# Side-chain mutations in a minibinder against cytosolic fructose-1,6-bisphosphatase

The target was a eukaryotic cytosolic fructose-1,6-bisphosphatase.

Target sequence: MTINRYKDILQPGSKLVSAGYCMYGSSTQLVLTWGKGVHCFTLDPTIGAFILSHQDIRIPDEPKTIYSCNEGNYAHWDRATKAFVDECKTKPKPYAARYVGSMVSDIHRTILYGGIYLYPGSEKVKDGKLRLLYECNPMSFIMEQAGGMATTGTERILDLIPTNIHQRSPIFLGCKRDVERVIALYKEYSSA

Starting binder sequence: MSFIIDFDFIFPGPYIVIDEDGDELESSDGEFNLSDYKGKNIIFSIEETKDGKLLPVAKLLKN

Folding the sequences together gives this model.
């Protein structure tokens, strides 16, 4: 199958009708949305079916102060990204750092407890590692359905128009408090 | 709201599956079935294309 057969898929993530993930661990969980909230189902292997375990998951009204990113490229991040993470560390009550390195695990925690997941670009890899169409868009759709936000720093993820199926994007996603702070820092440094 | 979803979670095609390395693993005009990827973490989305078709896209992840 050629890339030309897939050009109908090169639409903004706002055109998604459904997104989800399946996460295997001590239990197997299927997290789904079809535009009416986020729902978690837990596999019962004895009947071969996912049983609804948590309906209408939303980020808590008092989200936890957690940031999640691989800080290995800190020296090569832009000013706004550095500033956001520096703020997390230097507040009177510092954010907890939590990073498993499994995208589904780190984002699942963010939906349940609040906080922010970051995968920014760096000087060498301007658009980061994550793929817009099949990683960023589904997770951003889920995050927004759970009451959160998702941005590149300057643009809403779901508004980006992909030009290539494998296109990458930086992403900051999580609760409104933390994502709005990232957006504000990007505005501050672009106007300075 | 349905309380139960069969593990054979099926969407009509066409569909695309991207493997852990970012390479196209599979594409088909047939049905997408979640249970075909049992044991692998997966992200998926369904998009309505400009001509009104539903197109599932899935990305397999390293565990």
């Amino acid at each position: 199958m050629t890339i030309n057969r897939y050009k109908d898929i090169l639409q903004p993530g706002s055109k998604l009708v459904s997104a989800g993930y399946c996460m295997y661990g001590s239990s197997t969980q299927l997290v789904l949305t079809w535009g009416k909230g986020v729902h978690c189902f837990t596999l019962d292997p004895t009947i071969g079916a996912f049983i609804l375990s948590h309906q209408d998951i939303r980020i808590p009204d008092e989200p936890k102060t957690i940031y999640s990113c691989n800080e290995g490229n800190y020296a090569h991040w832009d000013r706004a990204t550095k500033a956001f993470v520096d703020e997390c560390k230097t507040k009177p009550k510092p954010y907890a750092a939590r990073y498993v390195g499994s995208m589904v695990s780190d984002i699942h925690r963010t939906i349940l407890y609040g906080g922010i997941y970051l995968y920014p670009g760096s000087e060498k890899v301007k658009d980061g590692k994550l793929r817009l169409l099949y990683e960023c868009n589904p997770m951003s759709f889920i995050m927004e359905q759970a009451g959160g936000m998702a941005t590149t720093g300057t643009e809403r993820i779901l508004d980006l128009i992909p030009t290539n199926i494998h296109q990458r994007s930086p992403i900051f996603l999580g609760c409104k408090r933390d994502v709005e702070r990232v957006i504000a820092l990007y505005k501050e440094y672009s106007s300075a | 709201m349905s309380f139960i979803i069969d593990f054979d979670f099926i969407f009509p095609g066409p569909y695309i599956v991207i493997d852990e390395d970012g390479d196209e693993l599979e594409s088909s005009d047939g049905e997408f079935n979640l249970s075909d990827y049992k044991g692998k973490n997966i992200i998926f989305s369904i998009e309505e294309t400009k001509d009104g078709k539903l197109l599932p896209v899935a990305k397999l992840l390293k565990n």

All structures and effects on binding described here were computational predictions, and none was measured.

## 1. Binder positions 7, 9, 42 and 54

Mutating phenylalanine 7 to tryptophan, phenylalanine 9 to isoleucine, isoleucine 42 to leucine and leucine 54 to alanine was predicted to destabilize the complex greatly. Trp7 kept the backbone hydrogen bond to target Gly48 but left target Phe50, while residue 9 exchanged target Leu32 for Phe50. The original rings may have fitted this hydrophobic surface better. The starting sequence remained the working design, the basis for further mutation and comparison.

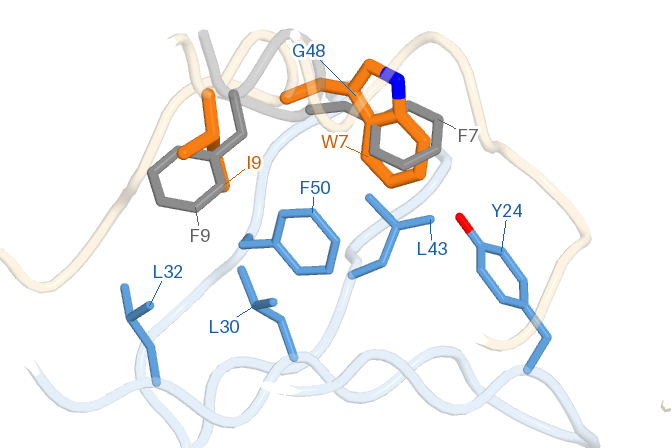
Phenylalanine 7 to tryptophan and phenylalanine 9 to isoleucine, with old side chains gray, new ones orange and target residues, including Leu32, Leu43 and Phe50, blue. In every panel, a dashed line is a polar contact in that particular model; the text goes by what most predictions agree on, which may be fewer bonds.

## 2. Binder positions 18, 24, 42 and 46

Isoleucine 18 to threonine, glutamate 24 to aspartate, isoleucine 42 to valine and isoleucine 46 to glutamine gave a large predicted destabilization and were discarded. The variant could not be placed reliably. Binder Ile18 had rested against target Tyr134, and Ile46 against target Val17 and Ser18, so polar replacements plausibly weakened nonpolar packing.

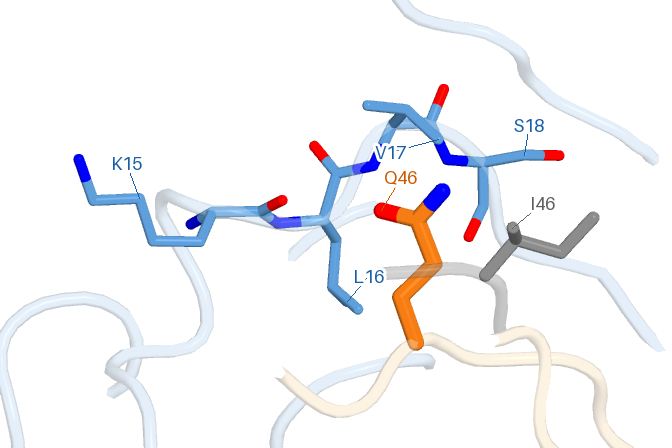
Isoleucine 46 to glutamine, overlaid on the earlier pose beside target Val17 and Ser18.

## 3. Binder positions 44, 46, 48 and 50

This step combined phenylalanine 44 to tyrosine, isoleucine 46 to valine, glutamate 48 to alanine and lysine 50 to tyrosine, and was rejected as strongly destabilizing in the prediction. No dependable binding geometry emerged. Binder Phe44 had lain against target Gly20, Tyr21, Leu30 and Leu32, a largely nonpolar site where a hydroxyl might lack a partner.

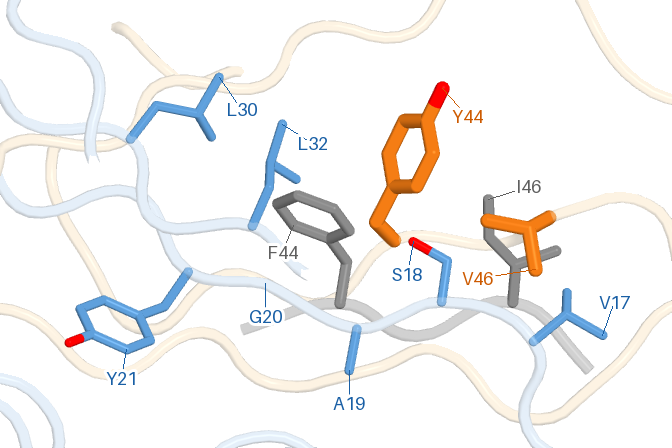
Phenylalanine 44 to tyrosine and isoleucine 46 to valine, superimposed on the earlier pose with target Val17, Tyr21 and Leu32.

## 4. Binder positions 22, 44, 48 and 50

With glycine 22 to histidine, phenylalanine 44 to histidine, glutamate 48 to histidine and lysine 50 to leucine, the modelled complex was severely destabilized. His44 preserved backbone pairing with target Gly20 but lost target Tyr21, Leu30 and Leu32, suggesting that a smaller, polar ring filled the site poorly. The working design was unchanged.

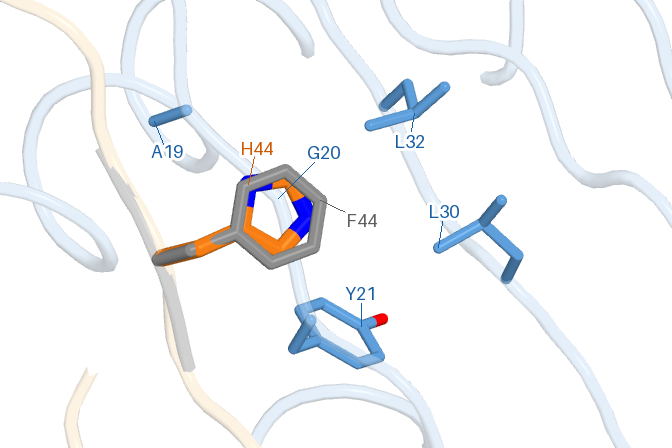
Phenylalanine 44 to histidine among target Gly20, Tyr21, Leu30 and Leu32.

## 5. Binder positions 22, 46, 48 and 49

Glycine 22 to leucine, isoleucine 46 to tyrosine, glutamate 48 to histidine and threonine 49 to histidine were predicted to destabilize the complex markedly and were dropped. Tyr46 retained its backbone bonds but stopped packing against target Val17, and residue 48 lost its bond to target Gln11. A new hydrogen bond from His49 to target Asp8 apparently did not compensate.

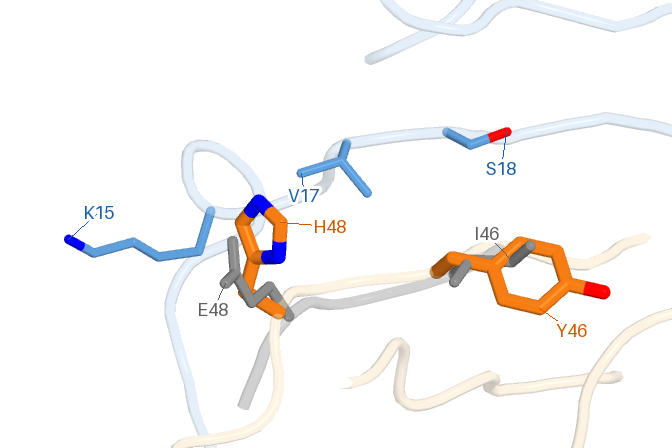
Isoleucine 46 to tyrosine and glutamate 48 to histidine near target Lys15, Val17 and Ser18.

## 6. Binder positions 2, 4, 10 and 27

Serine 2 to isoleucine, isoleucine 4 to serine, isoleucine 10 to phenylalanine and serine 27 to glutamate were predicted to stabilize the complex, and all entered the working design. Ile2 settled against target Trp34 and Phe41, an aromatic patch suited to a hydrophobic partner. Glu27 reached target Ile3 and hydrogen-bonded to the backbone of target Arg5, where serine had made no lasting contact. Either gain may have offset the reduced contact between residue 4 and target Ile51.

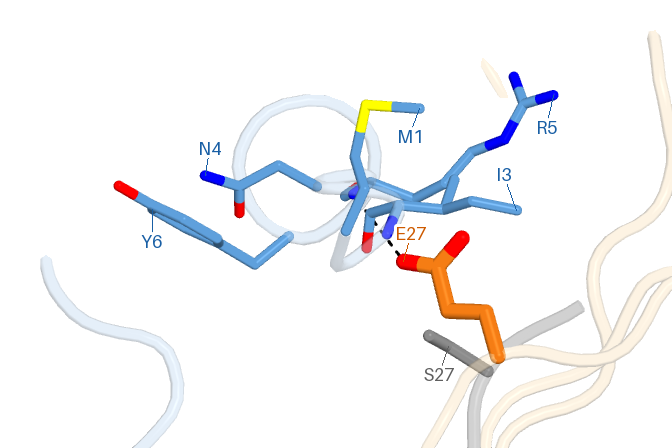
Serine 27 to glutamate beside target Ile3 and Arg5.

## 7. Binder positions 1, 34, 44 and 48

Methionine 1 to leucine, leucine 34 to valine, phenylalanine 44 to tyrosine and glutamate 48 to aspartate sharply destabilized the predicted complex and were not kept. Like histidine earlier, Tyr44 lost target Tyr21, Leu30 and Leu32. However, Val34 also withdrew from target Leu30 and Phe50, and Leu1 from target Trp34, so the cost could have been shared among hydrophobic sites.

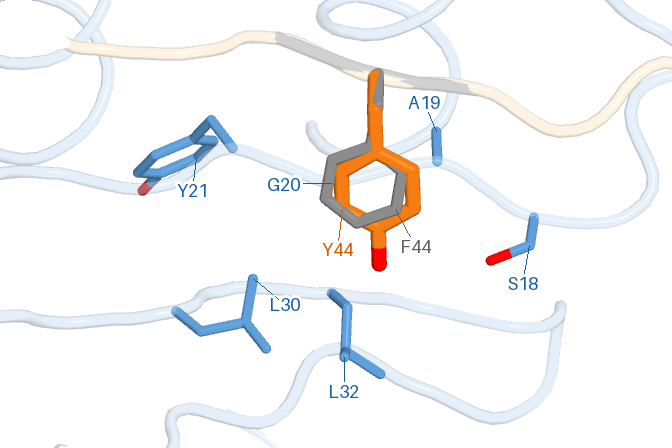
Phenylalanine 44 to tyrosine with target Gly20, Tyr21, Leu30 and Leu32.

## 8. Binder positions 24, 29, 40 and 54

For glutamate 24 to aspartate, aspartate 29 to leucine, lysine 40 to arginine and leucine 54 to glutamate, the prediction was a large destabilization, and the working design stood. The variant's position was uncertain, and the replaced residues had at most grazed the target, so the contacts did not explain the result.

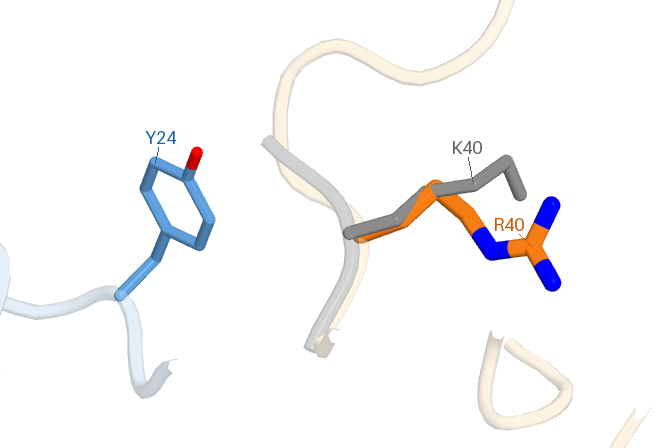
Lysine 40 to arginine, overlaid on the earlier pose near target Tyr24.

## 9. Binder positions 10, 37, 57 and 59

Changing phenylalanine 10 to asparagine, tyrosine 37 to tryptophan, valine 57 to phenylalanine and lysine 59 to glutamate was computed to destabilize the complex greatly. The variant had no reliable placement and was discarded. Binder Lys59 had formed a salt bridge with target Glu135, which charge reversal could have turned into repulsion. Phe57 may also have crowded target Ile9, against which valine had fitted.

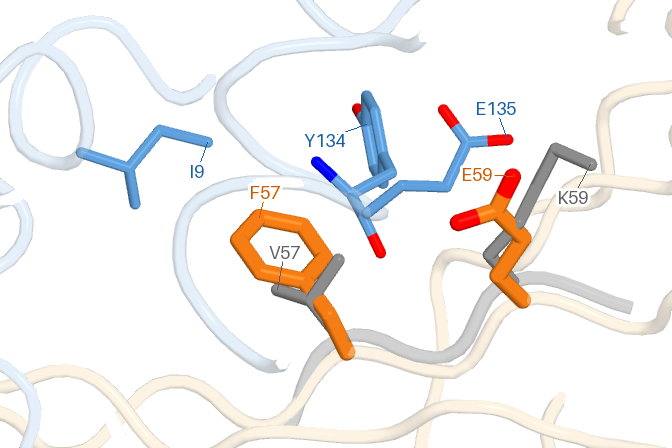
Lysine 59 to glutamate and valine 57 to phenylalanine with target Ile9, Tyr134 and Glu135.

## 10. Binder positions 3, 38 and 48

Phenylalanine 3 to lysine, lysine 38 to glutamate and glutamate 48 to lysine stabilized the modelled complex and were carried forward. Lys3 gave up packing against target Leu52 but kept the backbone bond to it, suggesting that the ring was dispensable. Glu38 remained peripheral, and the backbone of Lys48 bonded to target Gln11. Binder Ile16 and Ile42 regained contact with target Tyr6 and Cys22, respectively. No single mutation could be credited.

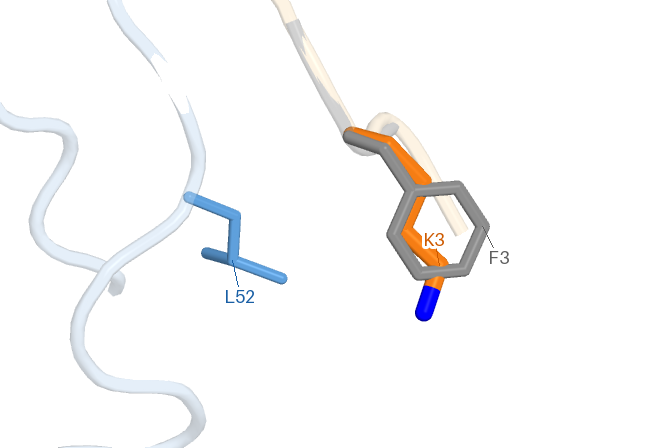
Phenylalanine 3 to lysine beside target Leu52.

## 11. Binder positions 38, 45 and 55

Glutamate 38 to glutamine, serine 45 to asparagine and leucine 55 to tyrosine brought a steep predicted destabilization and were set aside. The binding arrangement was unresolved. Binder Ser45 had nestled against target Leu16, Ala19 and Pro138, where there may have been little room for a larger side chain.

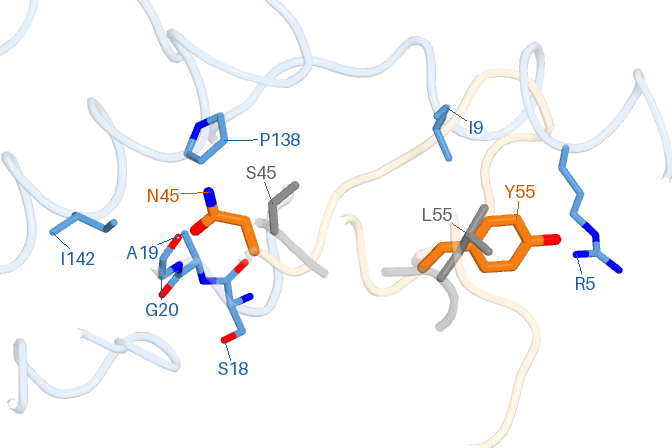
Serine 45 to asparagine and leucine 55 to tyrosine, superimposed on the earlier pose with target Arg5, Ile9, Ala19 and Pro138.

## 12. Binder positions 29, 40, 59 and 61

Together, aspartate 29 to glutamate, lysine 40 to arginine, lysine 59 to proline and leucine 61 to phenylalanine were expected to destabilize the complex severely. Salt bridges from binder Asp29 to target Arg5 and from binder Lys59 to target Glu135 disappeared. Proline, which lacks a backbone amide hydrogen, may also have disturbed its strand. None was retained.

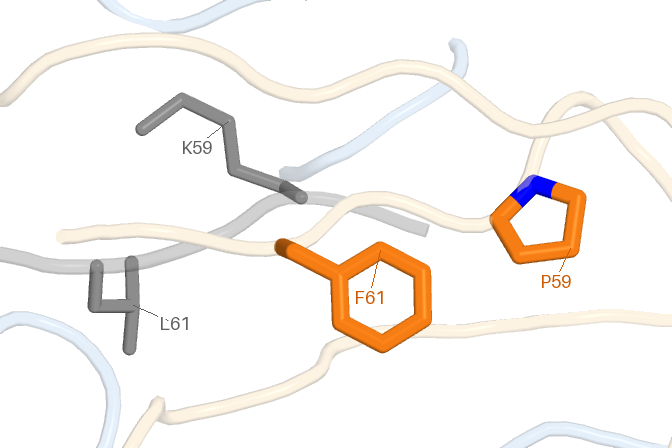
Lysine 59 to proline and leucine 61 to phenylalanine, with the old binder overlaid on the new pose.

## 13. Binder positions 1, 39 and 50

Methionine 1 to arginine, glycine 39 to leucine and lysine 50 to threonine were strongly destabilizing in the model, leaving the working design unchanged. Arg1 still touched target Gln55 but lost target Trp34, His39 and Leu52, perhaps because a charged group suited that patch less than methionine did. Binder Ile5 also parted from target Leu30.

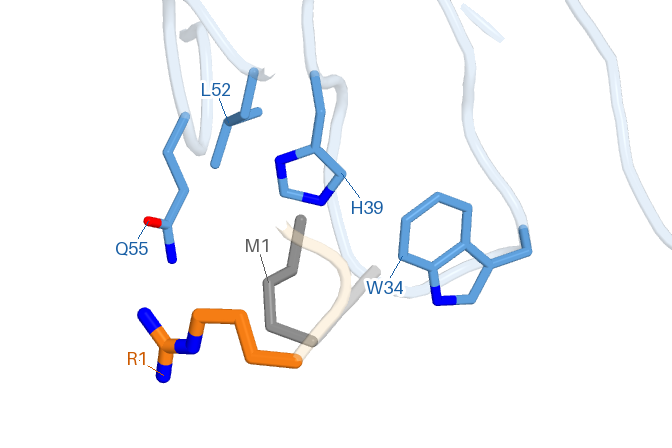
Methionine 1 to arginine near target Trp34, His39, Leu52 and Gln55.

## 14. Binder positions 2, 7, 50 and 59

This step introduced isoleucine 2 to threonine, phenylalanine 7 to aspartate, lysine 50 to glycine and lysine 59 to glutamate, and was rejected for a large predicted destabilization. Thr2 left target Trp34 and Phe41, and Asp7 lost target Leu43, Gly48 and Phe50, consistent with polar groups suiting hydrophobic surfaces poorly. Glu59 formed a salt bridge with target Arg131 but lay near the like charge of target Glu135.

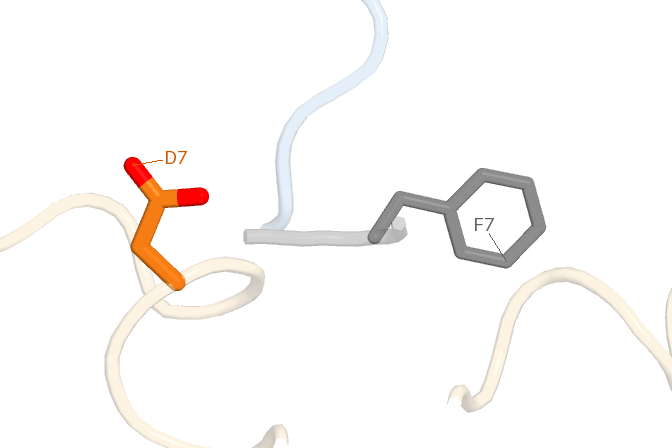
Phenylalanine 7 to aspartate, with the old binder superimposed on the new pose.

## 15. Binder positions 3, 37, 45 and 55

Lysine 3 to isoleucine, tyrosine 37 to histidine, serine 45 to leucine and leucine 55 to isoleucine markedly destabilized the computed complex and were dropped. Leu45 exchanged target Ala19 for Tyr134, while nearby binder Ile42 and Ile43 lost packing against target Cys22 and Val104. The added bulk may have displaced their strand, outweighing the closer contact of Ile55 with target Arg5 and Ile9.

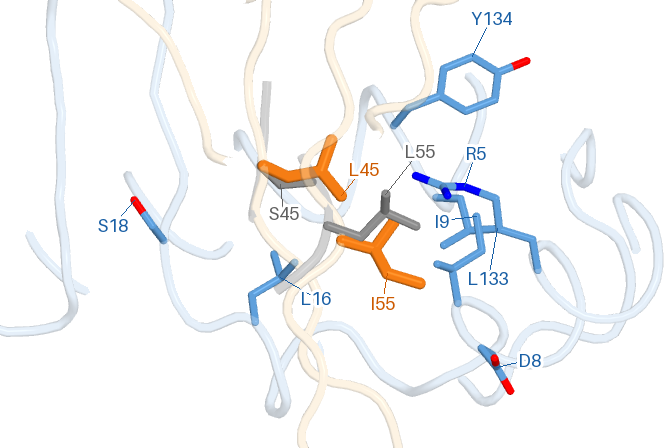
Serine 45 to leucine and leucine 55 to isoleucine with target Arg5, Ile9, Leu16 and Tyr134.

## 16. Binder positions 27, 47, 56 and 61

Mutating glutamate 27 to asparagine, glutamate 47 to valine, proline 56 to phenylalanine and leucine 61 to isoleucine was predicted to stabilize the complex, giving a new working design. Asn27 traded a salt bridge with target Arg5 for hydrogen bonds to that residue and the backbone of target Ile3. Ile61 packed against target Val104 and Glu135, which leucine had only brushed. Val47 made little contact and Phe56 no lasting one, but both suit β-strands better than their predecessors and might have supported the fold.

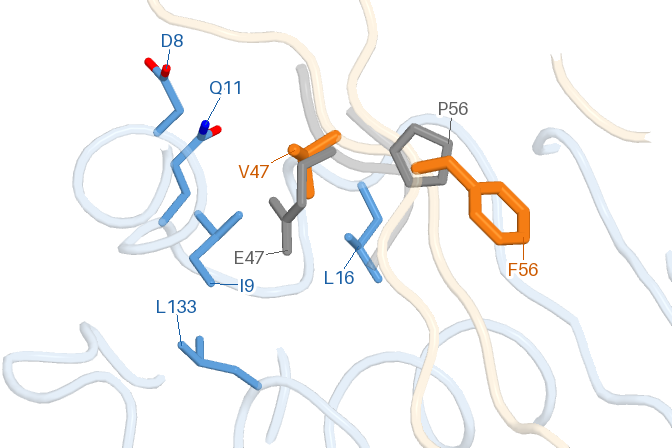
Glutamate 47 to valine and proline 56 to phenylalanine with target Asp8, Ile9 and Leu16.

## 17. Binder positions 2, 24 and 39

With isoleucine 2 to arginine, glutamate 24 to tyrosine and glycine 39 to glutamate, the predicted complex was destabilized, and the working design stood. Arg2 lost the packing against target Trp34 and Phe41. Tyr24 reached target Ile165 but no longer hydrogen-bonded to target Tyr6. Either loss could have contributed.

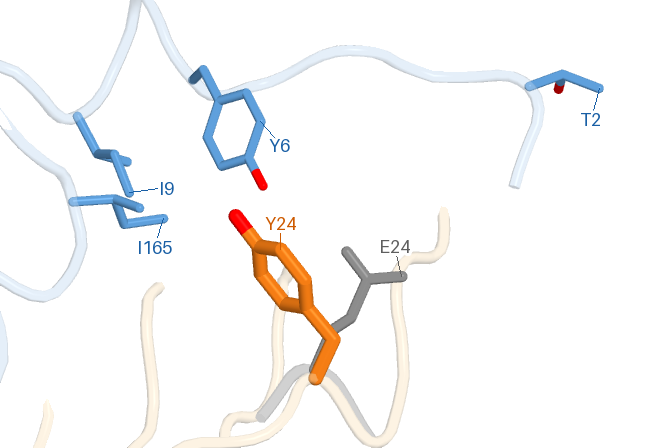
Glutamate 24 to tyrosine beside target Tyr6 and Ile165.

## 18. Binder positions 7, 27, 29 and 39

Phenylalanine 7 to histidine, asparagine 27 to lysine, aspartate 29 to asparagine and glycine 39 to proline were predicted to destabilize the complex greatly and were discarded. The binder shifted, and no mutated residue held a lasting contact. Probable contributors included the loss of Phe7 from target Leu43 and Phe50 and a more positive surface facing target Arg5.

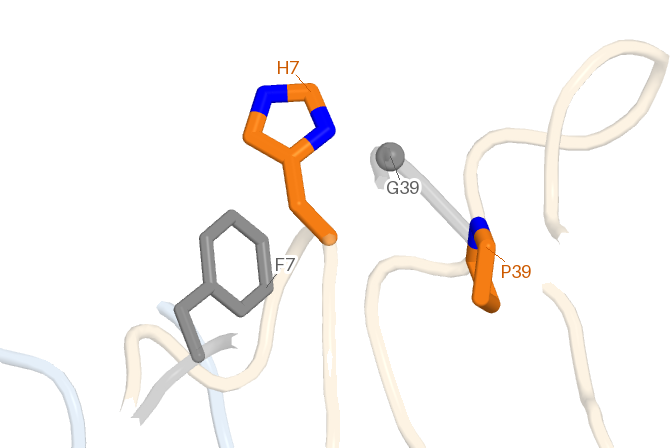
Phenylalanine 7 to histidine and glycine 39 to proline, with the old binder overlaid on the new pose.

## The final design and the target's preferences

The design from step 16, which included the mutations from steps 6 and 10, was the best overall, with a predicted complex far more stable than at the start.

Final binder sequence: MIKSIDFDFFFPGPYIVIDEDGDELENSDGEFNLSDYEGKNIIFSIVKTKDGKLLFVAKLIKN

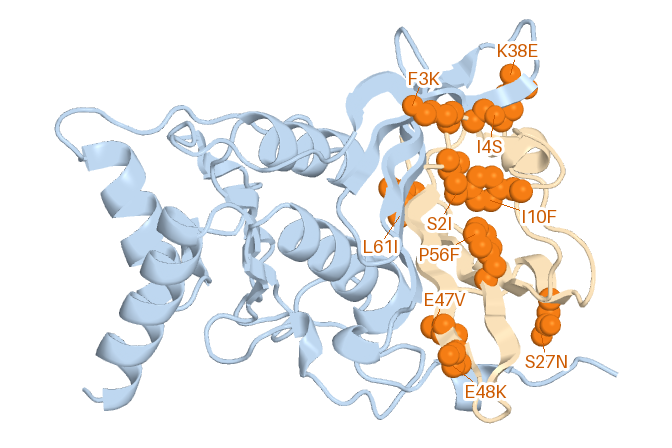
The final complex, with the target pale blue, the binder pale orange and side chains differing from the start as orange spheres.

The predictions favored a binder strand at positions 42 to 46 paired with the backbone of target Val17, Ser18, Gly20 and Cys22. It carried phenylalanine at 44 against target Tyr21, Leu30 and Leu32, a small residue at 45, and isoleucines at 43 and 46. Hydrophobic binder Met1, Ile2, Ile5 and Phe7 covered the surface around target Trp34, Phe41, Leu43 and Phe50, while Ile61 met target Val104. Among polar contacts, the favored design matched binder Asn27 and Asp29 to target Arg5, Glu24 to target Tyr6, and Lys59 to target Glu135.

The predictions disfavored variants with polar rings at binder position 44, larger residues at 45, polar or charged residues at 1, 2 or 7, or replacements for Ile46, Asp29 or Lys59. Because every step combined several mutations, these preferences remained inferences.